# Side-chain replacements in a nanobody against a JAMM-motif protein

## The starting design

The starting design is a 113-residue nanobody (VHH), modelled against helices and neighbouring loops of a Thermoactinomycetaceae protein annotated as proteasome lid subunit RPN8/RPN11, with a Jab1/MPN metalloenzyme (JAMM) motif. All structures and binding changes here are computed, not measured.

Target: MAIPTITIGADVIRELEAHCLREKPFEGCGILAGSGNRITRFFPIPNRDRSPHSFSFEPRAYLSTLKQVRQEQLELLGIVHSHPCTDPHPSTRDIREWHYPQLISWILSLKGDQPRLSAYYIRDGQVIPVIYLVKDGSSDRME

Starting nanobody: QVQLQESGGGLVQPGGSLRLSCAASGTTDFYLFMGWYRQAPGKERELVASIDVLGVTEYAESVEGRFTISRDNVKNTLYLQMNSLKPEDTAMYYCRDDVDDSWGQGTQVTVSS

The two are predicted to dock like this:
């Protein structure tokens, strides 16, 4: 069976971009949630490091967010952080410290004028690009 | 439903070491946020150590520098390495999946001469 293509809502991307821009010059971060291959929610989490070169999750906000994801019957599908000044490729630190080959690492570059969002699996130190499709909103056509 | 089973407790002399293990089953999410807690007789359960999805750890002030939390995501096992044990570390030790509020049955650690 072919692996389904990952989709992410355009509204989700706008939210994570807005959050990460507000956090400059520090890395912004949070989690992406949804069902199966569809990312429908972004949850911002404060970067406890408060650093332009690293991130970690503020623990209370992270745990509260995980409980909310479970309560909404969603799955954690990815972790996102920003690179305020560099390309959206995982750094050596990002690669070395990633121990969750089943999760997708999402990186938003804020370098220059145009944000660029890339996604990767990181497995045994190997960076594997993930192709994703952006979906227009989550609105129902028949509401 | 998550099932958690602790092991590795026992009787040890002051200054000794123990390594606790917690085997997790029934979960695909054990790695997201896990913790060790302890309860001494007559006291409430207290957090000893926690670890999140990024490997970031927290420790109670009373154990910092002496205890180390770690995990093996392949074996779905959480560990607590306890060094330089003191009589005040005597307690029942529990692992917990903090997301599901699931607890193990506990393993007794007793530190006495």
């Amino acid at each position: 069976m072919a692996i389904p293509t990952i989709t992410i809502g355009a509204d989700v991307i706008r939210e994570l971009e807005a959050h990460c821009l507000r956090e400059k010059p520090f890395e912004g971060c949070g989690i992406l949630a949804g069902s199966g291959n569809r990312i429908t929610r972004f949850f911002p989490i404060p970067n406890r490091d408060r650093s332009p070169h690293s991130f970690s999750f503020e623990p209370r906000a992270y745990l509260s967010t995980l409980k909310q994801v479970r309560q909404e019957q969603l799955e954690l599908l990815g972790i996102v952080h920003s690179h305020p000044c560099t390309d959206p490729h995982p750094s050596t630190r990002d690669i070395r410290e990633w121990h969750y080959p089943q999760l997708i690492s999402w990186i938003l570059s804020l370098k220059g004028d145009q944000p660029r969002l890339s996604a990767y699996y990181i497995r045994d130190g190997q960076v594997i690009p993930v192709i994703y499709l952006v979906k227009d909103g989550s609105s129902d056509r028949m509401e | 439903q998550v099932q958690l089973q602790e092991s590795g407790g026992g009787l040890v002399q002051p200054g000794g070491s123990l390594r606790l293990s917690c085997a997790a089953s029934g979960t695909t999410d054990f790695y997201l946020f896990m913790g060790w807690y302890r309860q001494a007789p007559g006291k409430e359960r207290e957090l000893v150590a926690s670890i999140d999805v990024l490997g970031v750890t927290e420790y109670a002030e009373s154990v910092e520098g002496r205890f180390t939390i770690s995990r093996d995501n392949v074996k779905n096992t959480l560990y607590l390495q306890m060094n330089s044990l003191k009589p005040e570390d005597t307690a029942m030790y529990y692992c917990r999946d903090d997301v599901d509020d699931s607890w193990g049955q506990g393993t007794q650690v007793t530190v006495s001469s």

Residues are numbered sequentially along each chain, not by an antibody scheme. The binder's CDR1 and CDR2 cover a largely hydrophobic surface that includes target Phe55, Phe57, Tyr62, Leu66 and Ile79, while its framework residues Arg71 and Asn73 meet target Tyr100. Acidic binder residues pair with target Arg48, Lys67 and Arg70. Each candidate is made from, and compared with, the best design so far, called the baseline.

## Y31R/L54D

Binder Tyr31 (CDR1) rests on target Tyr100, Gln102 and Leu103, and binder Leu54 (CDR2) on target Phe55 and Phe57. The candidate with both replacements is predicted to underperform the baseline by a wide margin and has no reliable pose. Placing charges against largely nonpolar surfaces is probably costly, although the two effects cannot be separated.

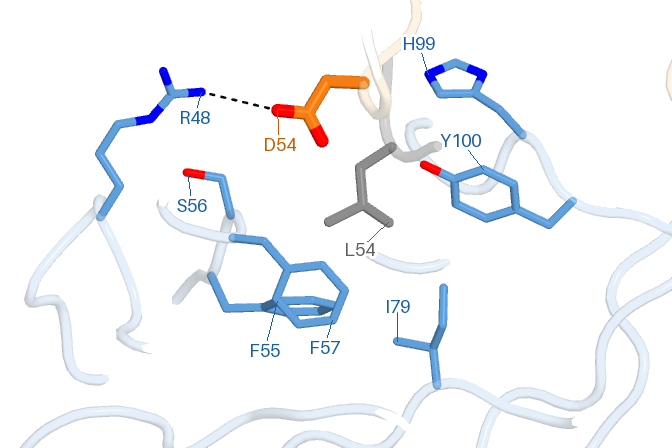
L54D near target Phe55 and Phe57, with the old side chain gray, the new one orange and target residues blue. Only one of the repeated predictions is pictured each time, with dashes for its possible hydrogen bonds; some don't hold up in repeat predictions, and the text doesn't count them.

## L54I

This replacement keeps binder position 54 hydrophobic where it meets target Phe55 and Phe57. Versus the baseline, L54I is predicted to bind far worse, and its placement is uncertain. Isoleucine is the same size as leucine but branches closer to the backbone, which suggests that shape matters here.

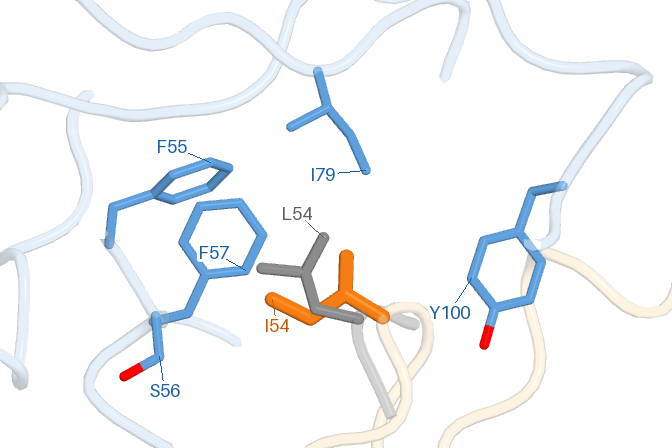
L54I laid onto the earlier design's pose, near target Phe55, Phe57 and Ile79.

## L32F

Binder Leu32 (CDR1) lies against target Leu66 and makes a backbone hydrogen bond with target Tyr62. With L32F, predicted binding moves sharply downward, and no dependable complex emerges. The site may be too closely fitted to leucine to take a rigid ring.

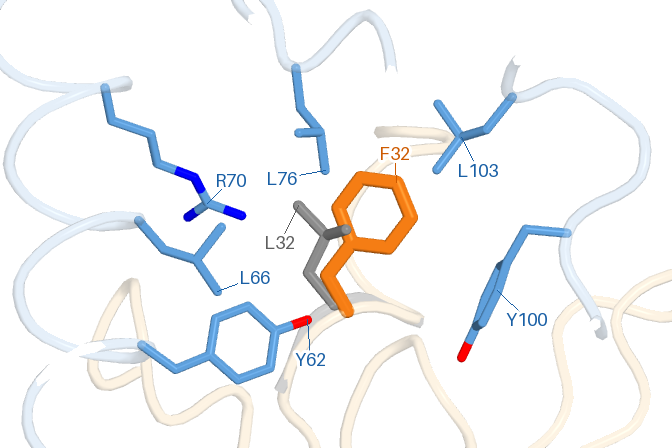
L32F beside target Tyr62 and Leu66.

## L54I/D98S/V99T/D100L

L54I returns with three CDR3 replacements. Binder Asp98 touches target Leu63, binder Val99 touches target Leu66 and Arg70, and binder Asp100 forms a salt bridge with that arginine. With all four in place, the candidate is predicted to fall far below the baseline, without a settled pose. L54I does this on its own, so little can be inferred about the CDR3 changes.

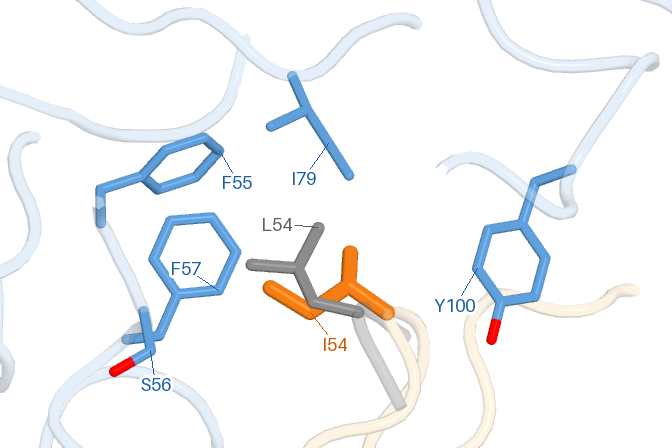
L54I laid onto the earlier design's pose, with target Phe55, Ser56 and Phe57.

## V99Y

Tyrosine replaces binder Val99, a compact CDR3 side chain against target Leu66 and Arg70. The computed outcome is strongly negative for binding, with no trustworthy pose. The large ring probably lacks room against the target helix.

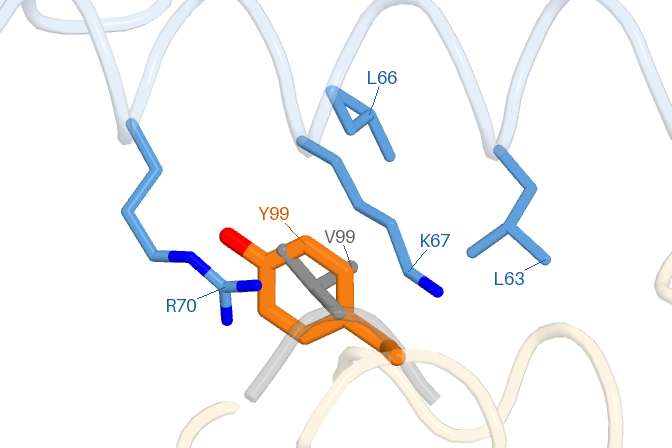
V99Y beside target Leu63, Leu66, Lys67 and Arg70.

## Y31L

Leucine replaces the binder tyrosine that contacts target Tyr100, Gln102 and Leu103. This candidate is predicted to roughly match the baseline, which is retained. Binder Leu31 makes a backbone hydrogen bond to target Tyr100, and binder Phe30 now leans on that ring, while binder Val53 and Arg71 lose their hydrogen bonds to it. The gains and losses may cancel.

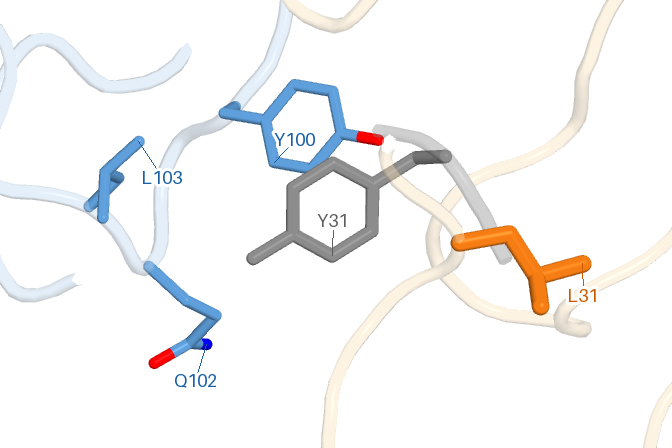
Y31L near target Tyr100, Gln102 and Leu103.

## V53I/E58D

Both positions are in CDR2. Binder Val53 sits among target Phe57, Tyr62 and Ile79, with a backbone hydrogen bond to target Tyr100, and binder Glu58 pairs with target Arg48. Versus the baseline, the candidate is predicted to bind better, and both replacements are carried forward.

Binder Ile53 contacts target Tyr62, Leu76, Ile79 and Tyr100, and the shorter Asp58 keeps the salt bridge. Binder Asn73 gains a hydrogen bond to target Tyr100, while binder Tyr31 and Arg71 lose some packing. The extra carbon at position 53 plausibly fills the hydrophobic pocket better, though neither replacement is tested alone.

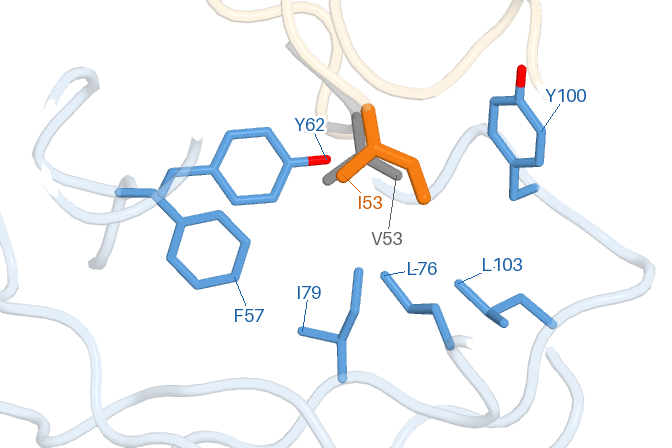
V53I among target Phe57, Tyr62, Leu76, Ile79 and Tyr100.

## D29Y/Y31L

In CDR1, binder Asp29 forms a salt bridge with target Arg70, and binder Tyr31 rests on target Tyr100. Predicted binding shows essentially no change with the pair, so the baseline stands. Each new side chain only grazes the same partner, and binder Asn73 gains a hydrogen bond to the backbone of target His99. The salt bridge from position 29 appears dispensable.

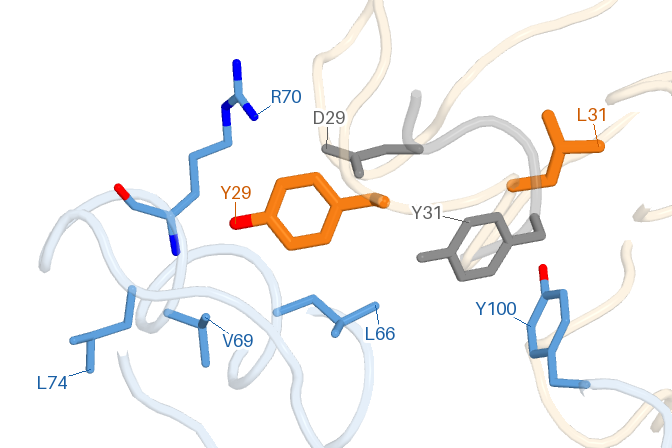
D29Y and Y31L with target Arg70 and Tyr100.

## I53F/V56E

Binder Ile53 occupies the pocket lined by target Tyr62, Leu76, Ile79 and Tyr100, and binder Val56, also in CDR2, touches target Ser56. With these replacements, the candidate is predicted to do far worse than the baseline and cannot be placed reliably. Phenylalanine may overfill the pocket, or glutamate may be poorly hydrated at the interface.

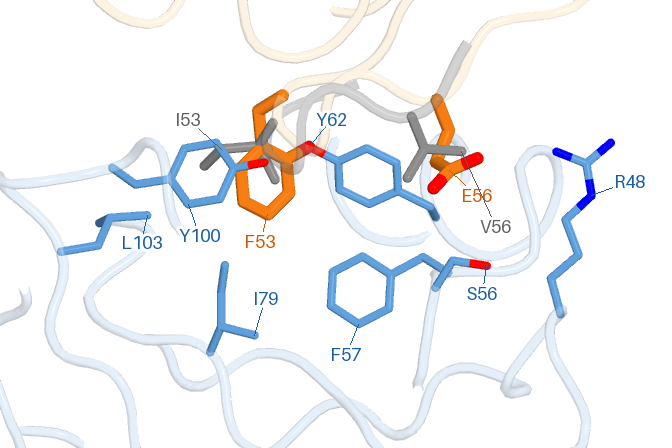
I53F and V56E with target Ser56, Phe57, Tyr62 and Ile79.

## D100T

Threonine replaces binder Asp100, removing the CDR3 salt bridge to target Arg70. The computed outcome is positive for binding, and D100T joins the baseline. Binder Thr100 lies against the arginine, and binder Asp29 also loses its salt bridge there. Exposed ion pairs often gain little over contact with water, so simple packing may serve Arg70 better.

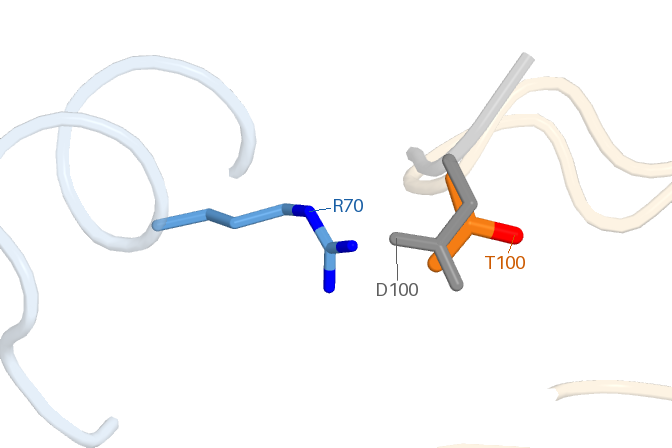
D100T beside target Arg70.

## D98F

Binder Asp98 holds a carboxylate against the nonpolar target Leu63. The candidate with D98F is predicted to outbind the baseline and takes its place. Binder Phe98 contacts the same leucine, probably a better chemical match. Elsewhere, the backbone hydrogen bond of binder Ile53 shifts from target Tyr100 to Tyr62, and binder Thr100 loses its packing on target Arg70.

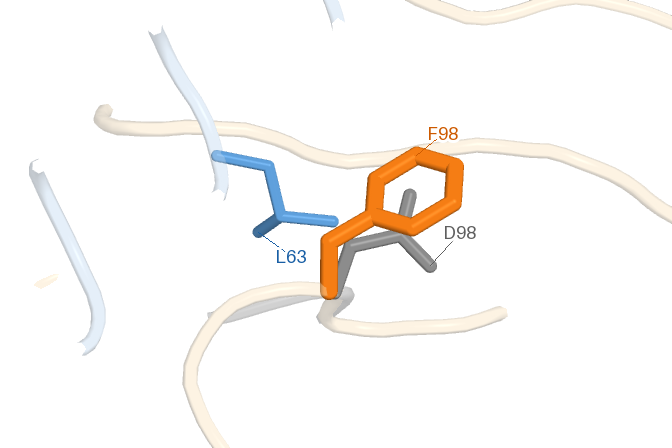
D98F beside target Leu63.

## D29Y/F33Y/M34S/D101E

In CDR1, binder Asp29 now only skims target Arg70, binder Phe33 lies on target Tyr62 and Leu63, and binder Met34 has no lasting target contact. In CDR3, binder Asp101 pairs with target Lys67. Versus the baseline, this candidate is predicted to bind better, and all four replacements are kept.

Binder Tyr29 rests on target Arg70, Tyr33 keeps both contacts, and Ser34 still has none. The longer Glu101 both lies along target Lys67 and forms the salt bridge. Binder Val99 gains packing on Lys67 and Arg70, and Thr100 on Arg70, while Phe98 eases away from Leu63. Fuller coverage of the two basic side chains may explain the gain, but no single replacement can be credited.

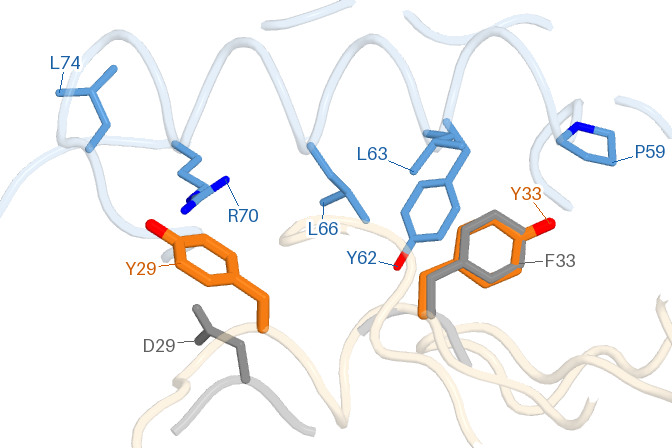
F33Y and D29Y with target Tyr62, Leu63 and Arg70.

## Y33R

Arginine replaces binder Tyr33, whose ring covers target Tyr62 and Leu63. Predicted binding drops steeply, and the baseline is unchanged. Binder Arg33 only brushes target Pro59, Tyr62, Leu63 and Leu66. Binder Phe98 returns to Leu63, but Ile53 loses its hydrogen bond to Tyr62 and Val99 its packing on Lys67. A flexible, charged chain seems a poor substitute for a ring on this hydrophobic patch.

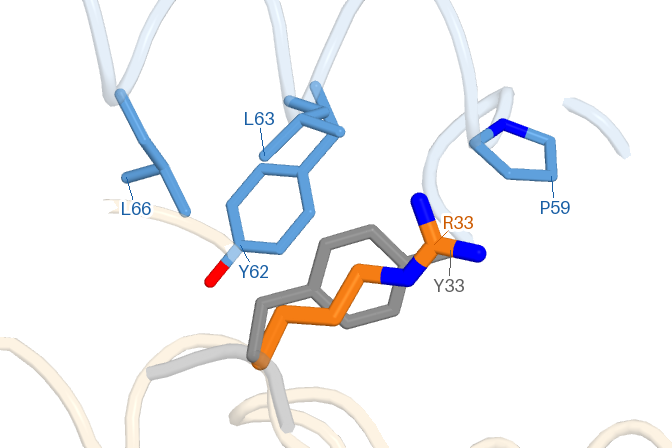
Y33R near target Pro59, Tyr62, Leu63 and Leu66.

## Y29R/L32I

Binder Tyr29 lies on target Arg70, and binder Leu32 engages target Tyr62 and Leu66. With both replaced, the candidate is predicted to trail the baseline badly. Binder Arg29 finds no steady partner, while Ile32 keeps the leucine's contacts. Despite some gains elsewhere, binder Leu54 loses target Ile79, and binder Val99 loses target Leu66 and Lys67. Repulsion from target Arg70 and the altered branching at position 32 are both possible causes.

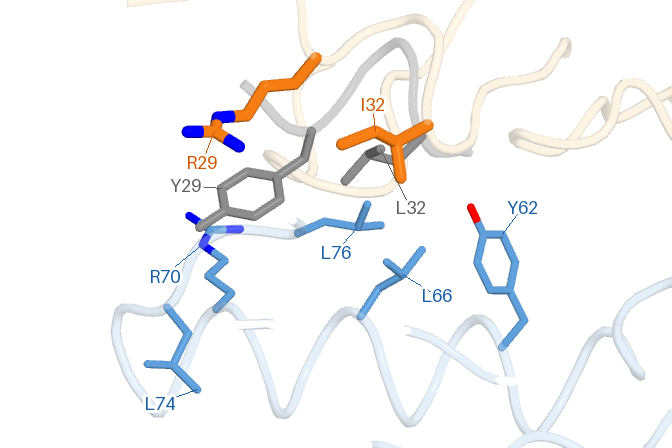
L32I and Y29R with target Tyr62, Leu66 and Arg70.

## Y31E/V99A

Binder Tyr31 has no steady target contact by now, whereas binder Val99 touches target Leu66, Lys67 and Arg70. The computed outcome of the pair is about flat for binding, and neither replacement is adopted. Binder Glu31 also lacks a partner, and Ala99 makes only light contact. Binder Tyr33 gains target Leu66, perhaps compensating, while Ile53 loses its hydrogen bond to target Tyr62. Position 99 appears to tolerate shrinking better than enlargement.

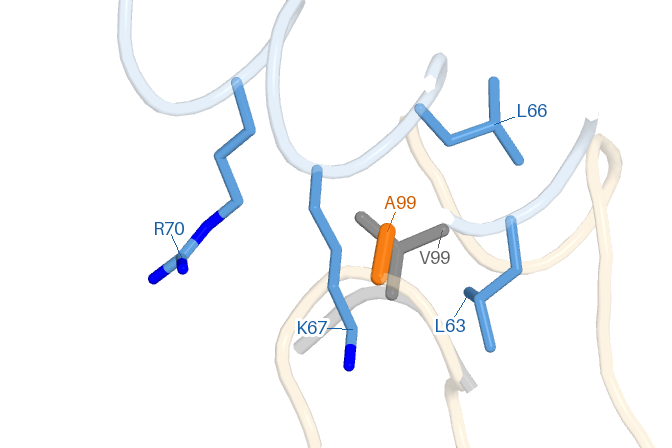
V99A beside target Leu63, Leu66, Lys67 and Arg70.

## F98L

Binder Phe98 makes only glancing contact with target Leu63 and Lys67. The candidate with F98L is predicted to be about level with the baseline, so phenylalanine stays. Binder Leu98 touches the same residues just as lightly. The earlier gain may therefore owe more to replacing aspartate with a nonpolar group than to the ring itself.

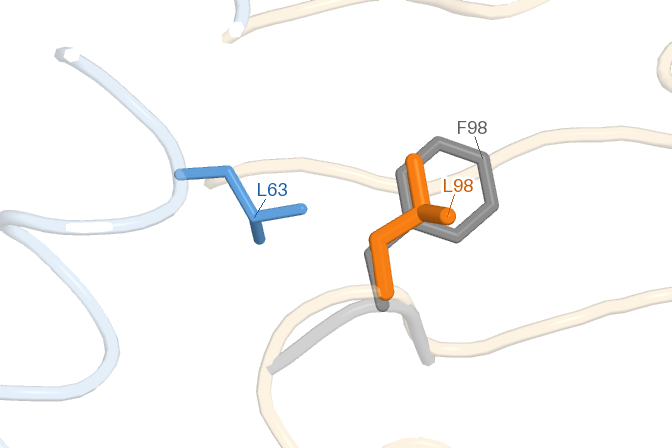
F98L beside target Leu63.

## Y29W/L32E/G55S/E101Q

Binder Tyr29 contacts target Arg70, binder Leu32 contacts target Tyr62 and Leu66, and binder Glu101 pairs with target Lys67. Binder Gly55 in CDR2 has no steady contact. Versus the baseline, the candidate is predicted to bind far worse, with no credible pose. A carboxylate against target Leu66 is a likely liability, but any of the four replacements could contribute.

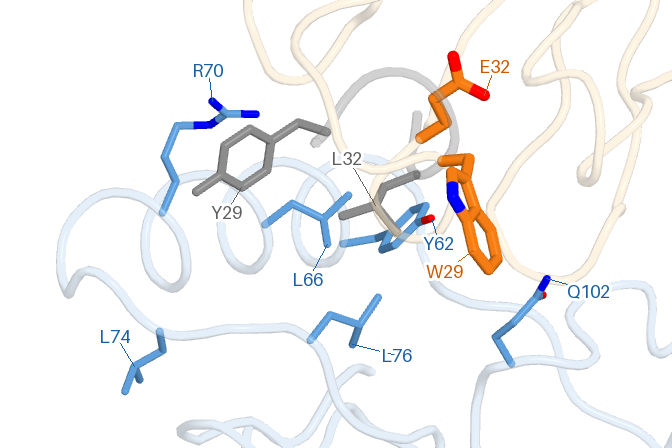
L32E and Y29W with target Tyr62, Leu66 and Arg70.

## The final design

The best design carries D29Y/F33Y/M34S/V53I/E58D/D98F/D100T/D101E. It is predicted to bind far better than the start, and its interface is modelled with confidence.

Final nanobody: QVQLQESGGGLVQPGGSLRLSCAASGTTYFYLYSGWYRQAPGKERELVASIDILGVTDYAESVEGRFTISRDNVKNTLYLQMNSLKPEDTAMYYCRDFVTESWGQGTQVTVSS

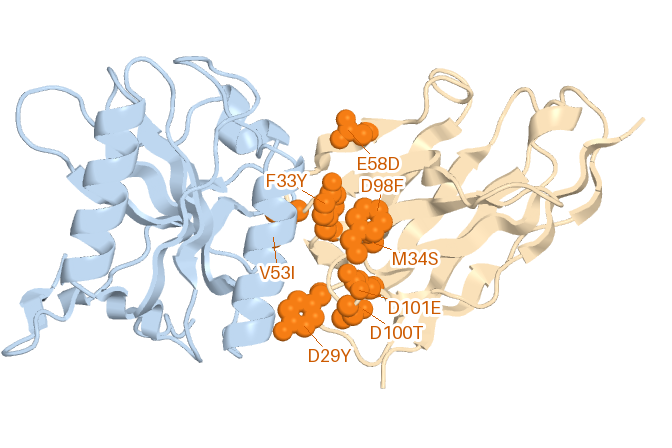
The final complex, with the target pale blue, the binder pale orange and side chains that differ from the start as orange spheres.

## What the predictions favor

The predictions favor a closely fitted hydrophobic core: binder Leu32 on target Leu66, an aromatic residue at binder position 33 over target Tyr62 and Leu63, binder Ile53 among target Phe57, Tyr62, Ile79 and Tyr100, and binder Leu54 on target Phe55 and Phe57. Binder Arg71 adds a hydrogen bond to target Tyr100.

Around this core, the best design keeps acids at binder positions 58 and 101, opposite target Arg48 and Lys67, but meets target Arg70 with uncharged Tyr29, Val99 and Thr100. Binder position 98 is best nonpolar, position 99 is best kept small, and position 31 accepts leucine or glutamate in the backgrounds tested.

The replacements to avoid are a large ring at binder position 32 or 99, arginine at 33, and even isoleucine at 54. Acids at 32 or 54, phenylalanine at 53 and arginine at 29 are also suspect, although they are tested only alongside other changes.